# Designing a minibinder for a bacterial hemerythrin-like domain

The target is a bacterial hemerythrin-like domain-containing protein. The site lies mainly on its helices, where aromatic and aliphatic side chains sit among charged ones.

Target sequence: MPIVTWCDEFSVNVEEIDIQHQRMLELVNHLHSAVESCIDKDDLKTLLVDLVEFTRMHFSTEEQLMKKYDYPELAKHHREHRILLQYLGHLVTAVSNGKYPTFYSDYDVSTDWALLHITEHDISLGAFLNSKNVY

Starting binder, 81 residues: RLSAESRAIRRAFAALVSAFISEPSDERLDALERAFAEHVDDDEGLIDMASDQAAALEDNEEFREWGREYRRRLERILAAR

Here is the predicted structure of the unmutated complex.
């Protein structure tokens, strides 16, 4: 069962960001399903790394748009991006060290934290970009 | 497997962390500490979640002292149990 399903209410009304958010949700659901299926920890690490790398690329896309259009909250948003990436990196490290069974339930909640940041904070970015005629 | 109640607790806790990161203050750190103290006995998975959050803050130059203080508060609560 997917942990989160895309709905139009998640849209920030910027096509490139919405496409990347949808892809990110697909990766999150794949990882959740893999954890429920008790996959090997090396395969789990691979899926976590894929999510982290996609998240990094996605944040880079957002920050490039923020810079291009002089988004007033760029420094604040960048700070949140960096802390979320550091948190995800600690999850990868925990799995690499064989500690993931103790983080299984935390892993689901940590994924929800990243999604909460993306959906709540990125709505403000989307509205700003729309004011600059970026869709 | 997490119950619906435990998921709601962890989602609310994550929102408090997000609010703290967005605009750090003693008041928001106090809210995090209270939420941890109120729920950790009912959901011990919060221990690892909060520890990983403290580590992420400690690794960030801007938040390092906040992360250290957050970890101290968590450890005090855990020691009192």
């Amino acid at each position: 069962m997917p942990i989160v399903t895309w709905c139009d209410e998640f849209s920030v009304n910027v096509e490139e960001i919405d496409i990347q958010h949808q892809r990110m949700l697909e990766l999150v659901n794949h990882l959740h399903s893999a954890v429920e299926s008790c996959i090997d920890k090396d395969d789990l690490k691979t899926l976590l790394v894929d999510l982290v790398e996609f998240t990094r690329m996605h944040f880079s896309t957002e920050e490039q748009l923020m810079k291009k259009y002089d988004y007033p909250e760029l420094a604040k948003h960048h700070r949140e991006h960096r802390i979320l990436l550091q948190y995800l990196g600690h999850l990868v490290t925990a799995v690499s060290n064989g500690k993931y069974p103790t983080f299984y339930s935390d892993y689901d909640v940590s994924t929800d934290w990243a999604l909460l940041h993306i959906t709540e904070h990125d709505i403000s970015l989307g509205a700003f970009l729309n004011s600059k005629n970026v869709y | 497997r997490l119950s619906a109640e435990s998921r709601a607790i962890r989602r609310a806790f994550a929102a408090l962390v997000s609010a703290f990161i967005s605009e750090p203050s003693d008041e928001r750190l106090d809210a995090l500490e209270r939420a941890f103290a109120e729920h950790v006995d009912d959901d011990e998975g919060l221990i690892d979640m909060a520890s990983d959050q403290a580590a992420a803050l400690e690794d960030n130059e801007e938040f390092r002292e906040w992360g250290r203080e957050y970890r101290r508060r968590l450890e005090r609560i855990l020691a009192a149990r």

The binder's first and third helices supply most of the starting contacts, meeting a surface that includes the target's I83, Y87, V109 and W113. Its fourth helix reaches the target's R79. All structures and binding outcomes here are computed predictions, with no experimental measurement behind them. Each mutant carries one edit to the best design so far.

## 1. R to K at position 10

R10, in the binder's first helix, packs against the target's V109 and hydrogen-bonds to the backbone of S105. With lysine, predicted binding is unchanged. K10 still meets V109 but lacks the hydrogen bond, while the binder's R1 gains contact with the target's Y104. The bond appears dispensable, and the edit is not kept.

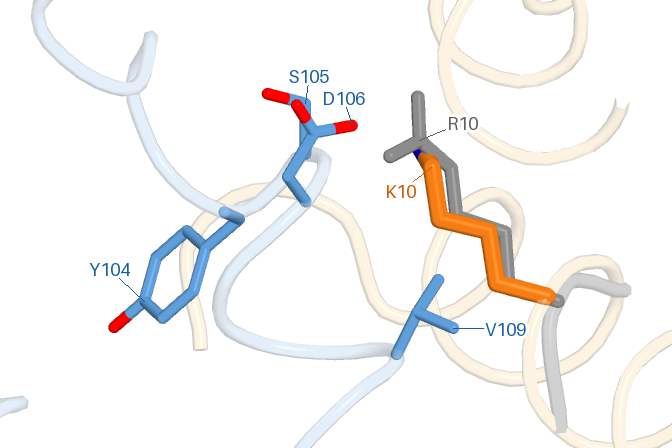
R to K at position 10 near the target's Y104, S105 and V109, with the old side chain gray, the new one orange and target residues blue. These views use one predicted model apiece and draw its polar contacts as dashes; the description keeps to bonds found in a majority of the models.

## 2. D to F at position 52

The binder's D52 rests against the target's Y87 from the third helix. Predicted binding is reduced by the edit, which is dropped. No reliable bound arrangement emerges, so the cause is uncertain. Phenylalanine might seem a natural partner for tyrosine, but its ring may be too bulky here.

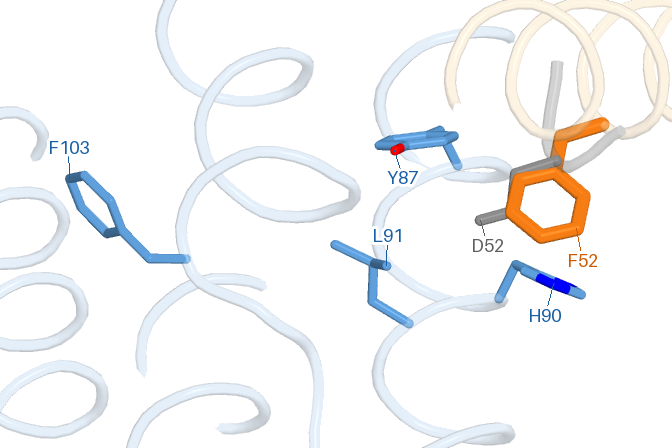
D to F at position 52, beside the target's Y87, H90 and F103.

## 3. L to F at position 46

L46, also in the binder's third helix, has no lasting contact with the target. The mutant shows no change in predicted binding and is set aside. F46 makes no consistent contact either, so its added hydrophobic surface probably has nothing on the target to cover.

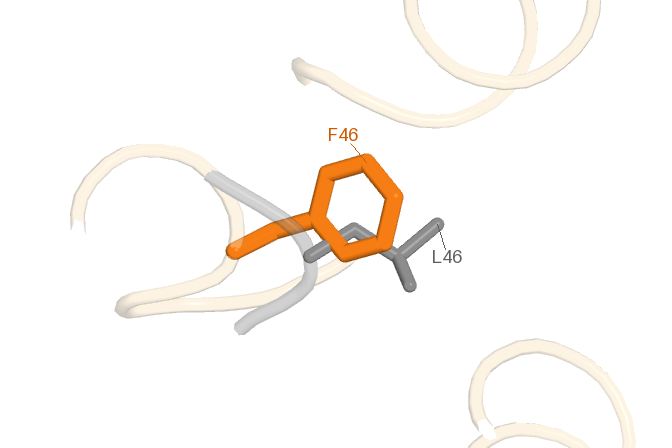
L to F at position 46, with no target residue near enough to show.

## 4. S to D at position 22

In the first helix, the binder's S22 makes a backbone hydrogen bond to the target's R79. Aspartate leaves predicted binding about the same. The bond survives, as suits a main-chain interaction, and D22 also touches the target's K76, though without a salt bridge. Serine stays.

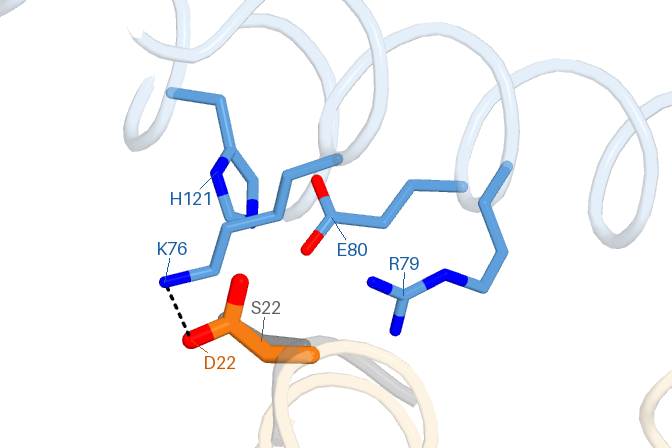
S to D at position 22, near the target's K76 and R79.

## 5. E to Q at position 62

From the fourth helix, the binder's E62 lies against the target's R79 and forms a salt bridge with it. Glutamine reduces predicted binding and is discarded. The complex cannot be modelled with confidence, but since glutamine retains glutamate's shape without its charge, the loss of the ion pair is a likely cause.

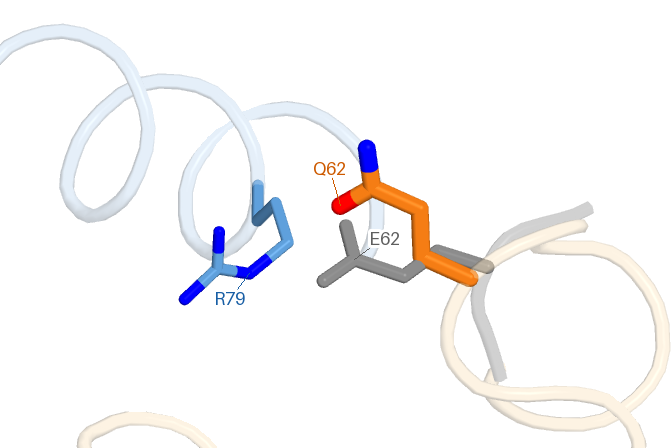
E to Q at position 62, with the target's R79.

## 6. S to D at position 18

The binder's S18, in the first helix, hydrogen-bonds to the target's H121. Here predicted binding is reduced, and no dependable placement of the binder is found. One possibility is that a carboxylate is unwelcome so near the target's acidic E80. The edit is dropped.

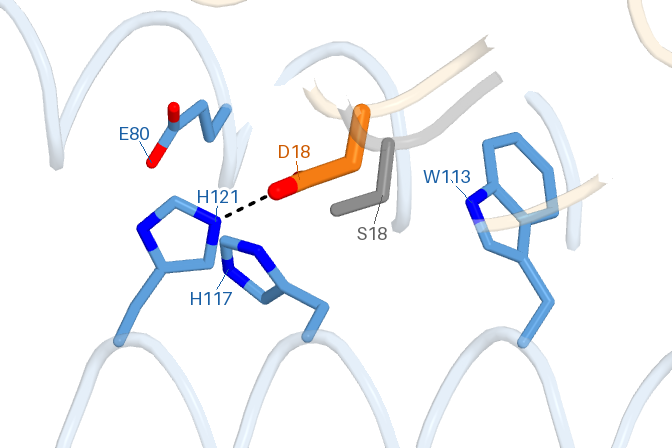
S to D at position 18, among the target's E80, W113 and H121.

## 7. R to Y at position 10

This edit returns to the binder's R10, which contacts the target's V109 and the backbone of S105. Predicted binding holds level. Y10 leans on S105 in place of those interactions, and the binder's I21 loses its backbone hydrogen bond to the target's R79. Taken with the lysine mutant, this suggests a permissive position. Arginine remains.

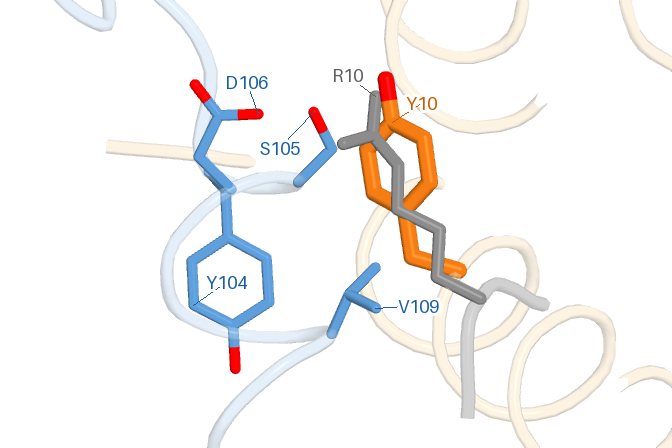
R to Y at position 10, near the target's S105 and V109.

## 8. D to N at position 59

D59, at the end of the binder's third helix, hydrogen-bonds to the target's H90. The mutant has reduced predicted binding and is not retained. Its bound geometry is too uncertain to read. Asparagine is similar in size and can also form hydrogen bonds, so the histidine may prefer a charged acceptor.

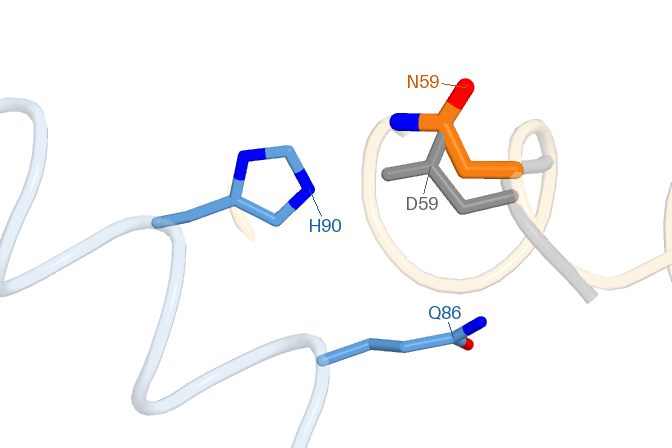
D to N at position 59, beside the target's Q86 and H90.

## 9. A to E at position 15

The binder's A15 only grazes the target's L116 from the first helix. Glutamate makes no appreciable difference to predicted binding. It reaches far enough to pack against L116 but brings its negative charge near the target's E120, and the two effects may cancel. The edit is not kept.

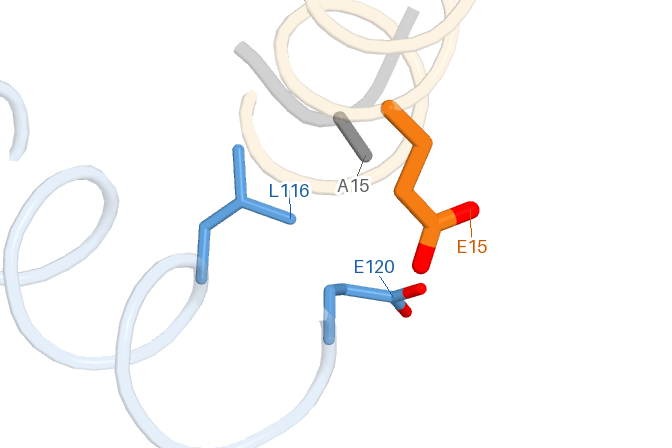
A to E at position 15, with the target's L116 and E120.

## 10. A to G at position 15

The same binder alanine, in faint contact with the target's L116, now loses its methyl group. Predicted binding is unchanged. G15 still brushes L116, and tolerance of both a longer and a shorter residue suggests that little depends on this side chain. Alanine stays.

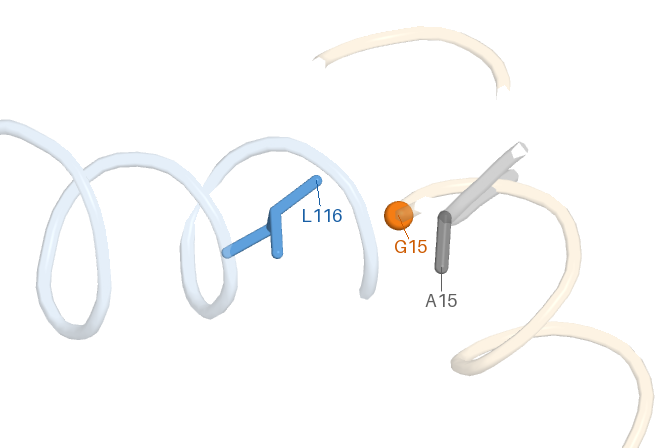
A to G at position 15, next to the target's L116.

## 11. R to Y at position 11

R11, in the binder's first helix, forms a salt bridge with the target's D112. With tyrosine, predicted binding stays where it was. The ring lies against D112 and L116, so packing may compensate for the missing ion pair. The best design so far keeps arginine.

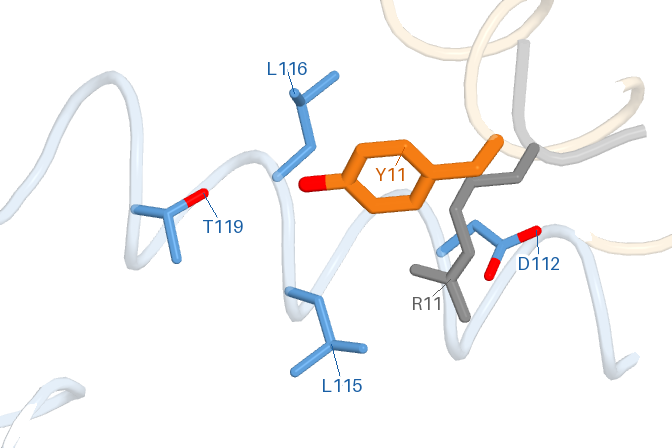
R to Y at position 11, near the target's D112 and L116.

## 12. M to I at position 49

The binder's M49 packs against the target's V109 from the third helix. Isoleucine improves predicted binding, and this mutant becomes the best design so far. I49 meets the same valine, while the binder's I21 loses its backbone hydrogen bond to the target's R79. These contacts do not explain the gain, though a less flexible side chain may cost less to hold in place.

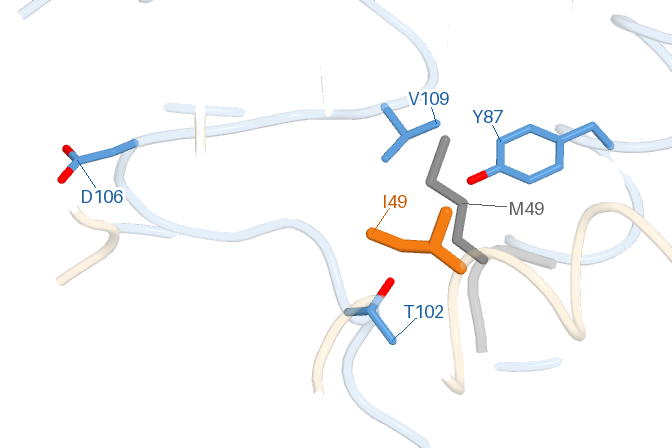
M to I at position 49, near the target's Y87 and V109.

## 13. D to S at position 59

In the best design so far, the binder's D59 has a hydrogen bond to the target's H90 and a backbone hydrogen bond to Q86. Predicted binding is reduced with serine, so aspartate stays. S59 keeps the H90 bond but loses the one to Q86. Both neutral replacements fare worse, suggesting that the charge matters beyond simply making a hydrogen bond.

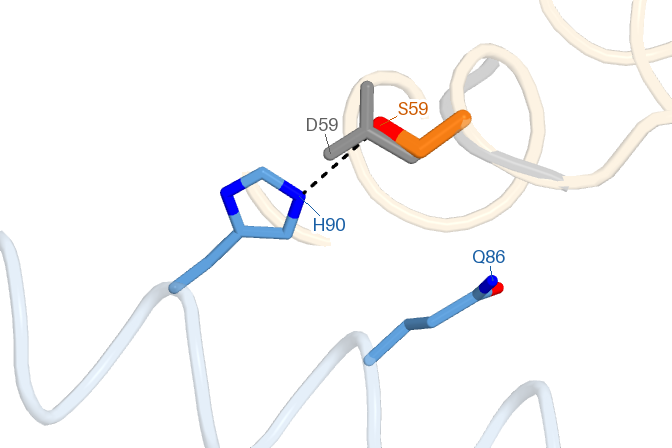
D to S at position 59, with the target's Q86 and H90.

## 14. A to G at position 14

A14, in the binder's first helix, lightly touches the target's D112, W113 and L116. The edit reduces predicted binding and is discarded. G14 grazes only L116. Elsewhere, the binder's R11 and Q53 lose their packing against the target's D112 and Y87, respectively, while its I21 gains contact with R79 and its E23 with K76. The methyl group may help seat the helix, and glycine may also make that helix less stable.

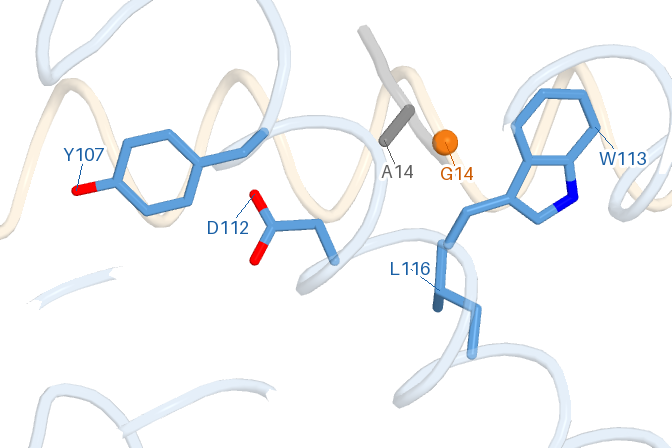
A to G at position 14, facing the target's D112, W113 and L116.

## 15. Q to M at position 53

At this stage the binder's Q53, in the third helix, packs against the target's Y87. Predicted binding is greatly improved by methionine, giving a new best design so far. M53 contacts both Y87 and W113. The binder's A14 now packs against the target's D112 and W113, and its I21 regains the backbone hydrogen bond to R79. A flexible, nonpolar side chain probably suits the aromatic rings better than an amide, which must shed water to be buried.

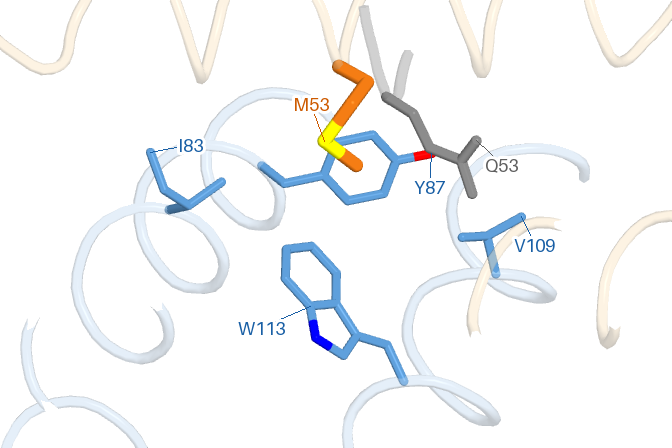
Q to M at position 53, among the target's I83, Y87, V109 and W113.

## 16. N to D at position 60

N60, in the loop after the binder's third helix, rests on the target's I83. Aspartate brings improved predicted binding and is carried forward. D60 preserves that packing and adds a salt bridge to the target's R82, which now pairs with the binder's E62 as well. As the shape hardly changes, the new charge is the likely source of the gain.

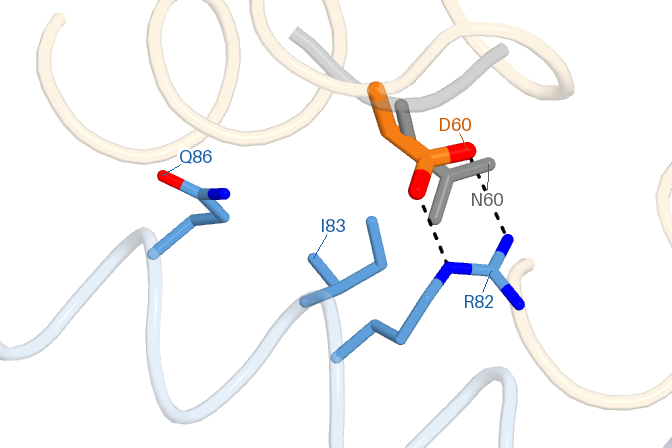
N to D at position 60, beside the target's R82 and I83.

## What the target asks of a binder

The best design overall combines M to I at position 49, Q to M at position 53 and N to D at position 60. Its interface is modelled with confidence, and its predicted binding is greatly improved over the start.

Final binder: RLSAESRAIRRAFAALVSAFISEPSDERLDALERAFAEHVDDDEGLIDIASDMAAALEDDEEFREWGREYRRRLERILAAR

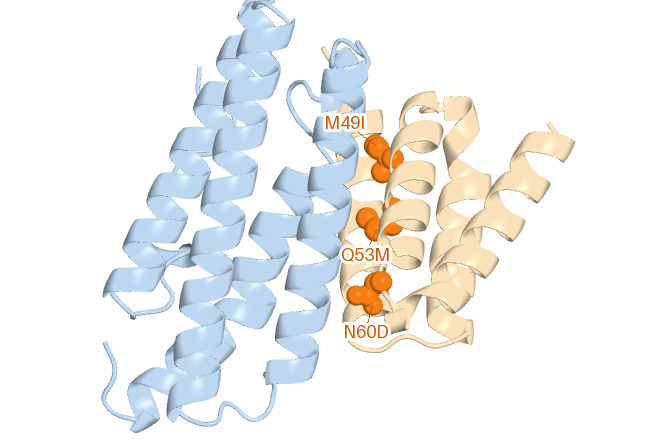
The final complex, with the target pale blue, the binder pale orange and side chains that differ from the start as orange spheres.

The predictions favor a nonpolar center: methionine at binder position 53 against the target's Y87 and W113, isoleucine at 49 against V109, and alanine at 14 against W113. The binder's V17 also covers the target's W113, and its I21, L57 and F63 surround I83, though these positions are untested.

Beside that center, the predictions favor acids: aspartate at binder position 59 for the target's H90, aspartate at 60 for R82, and glutamate at 62 for R79 and R82. Binder positions 10, 11, 15, 22 and 46 tolerate the replacements tried, without predicted gain. The changes to avoid are neutral residues at 59 or 62, phenylalanine at 52, aspartate at 18 and glycine at 14.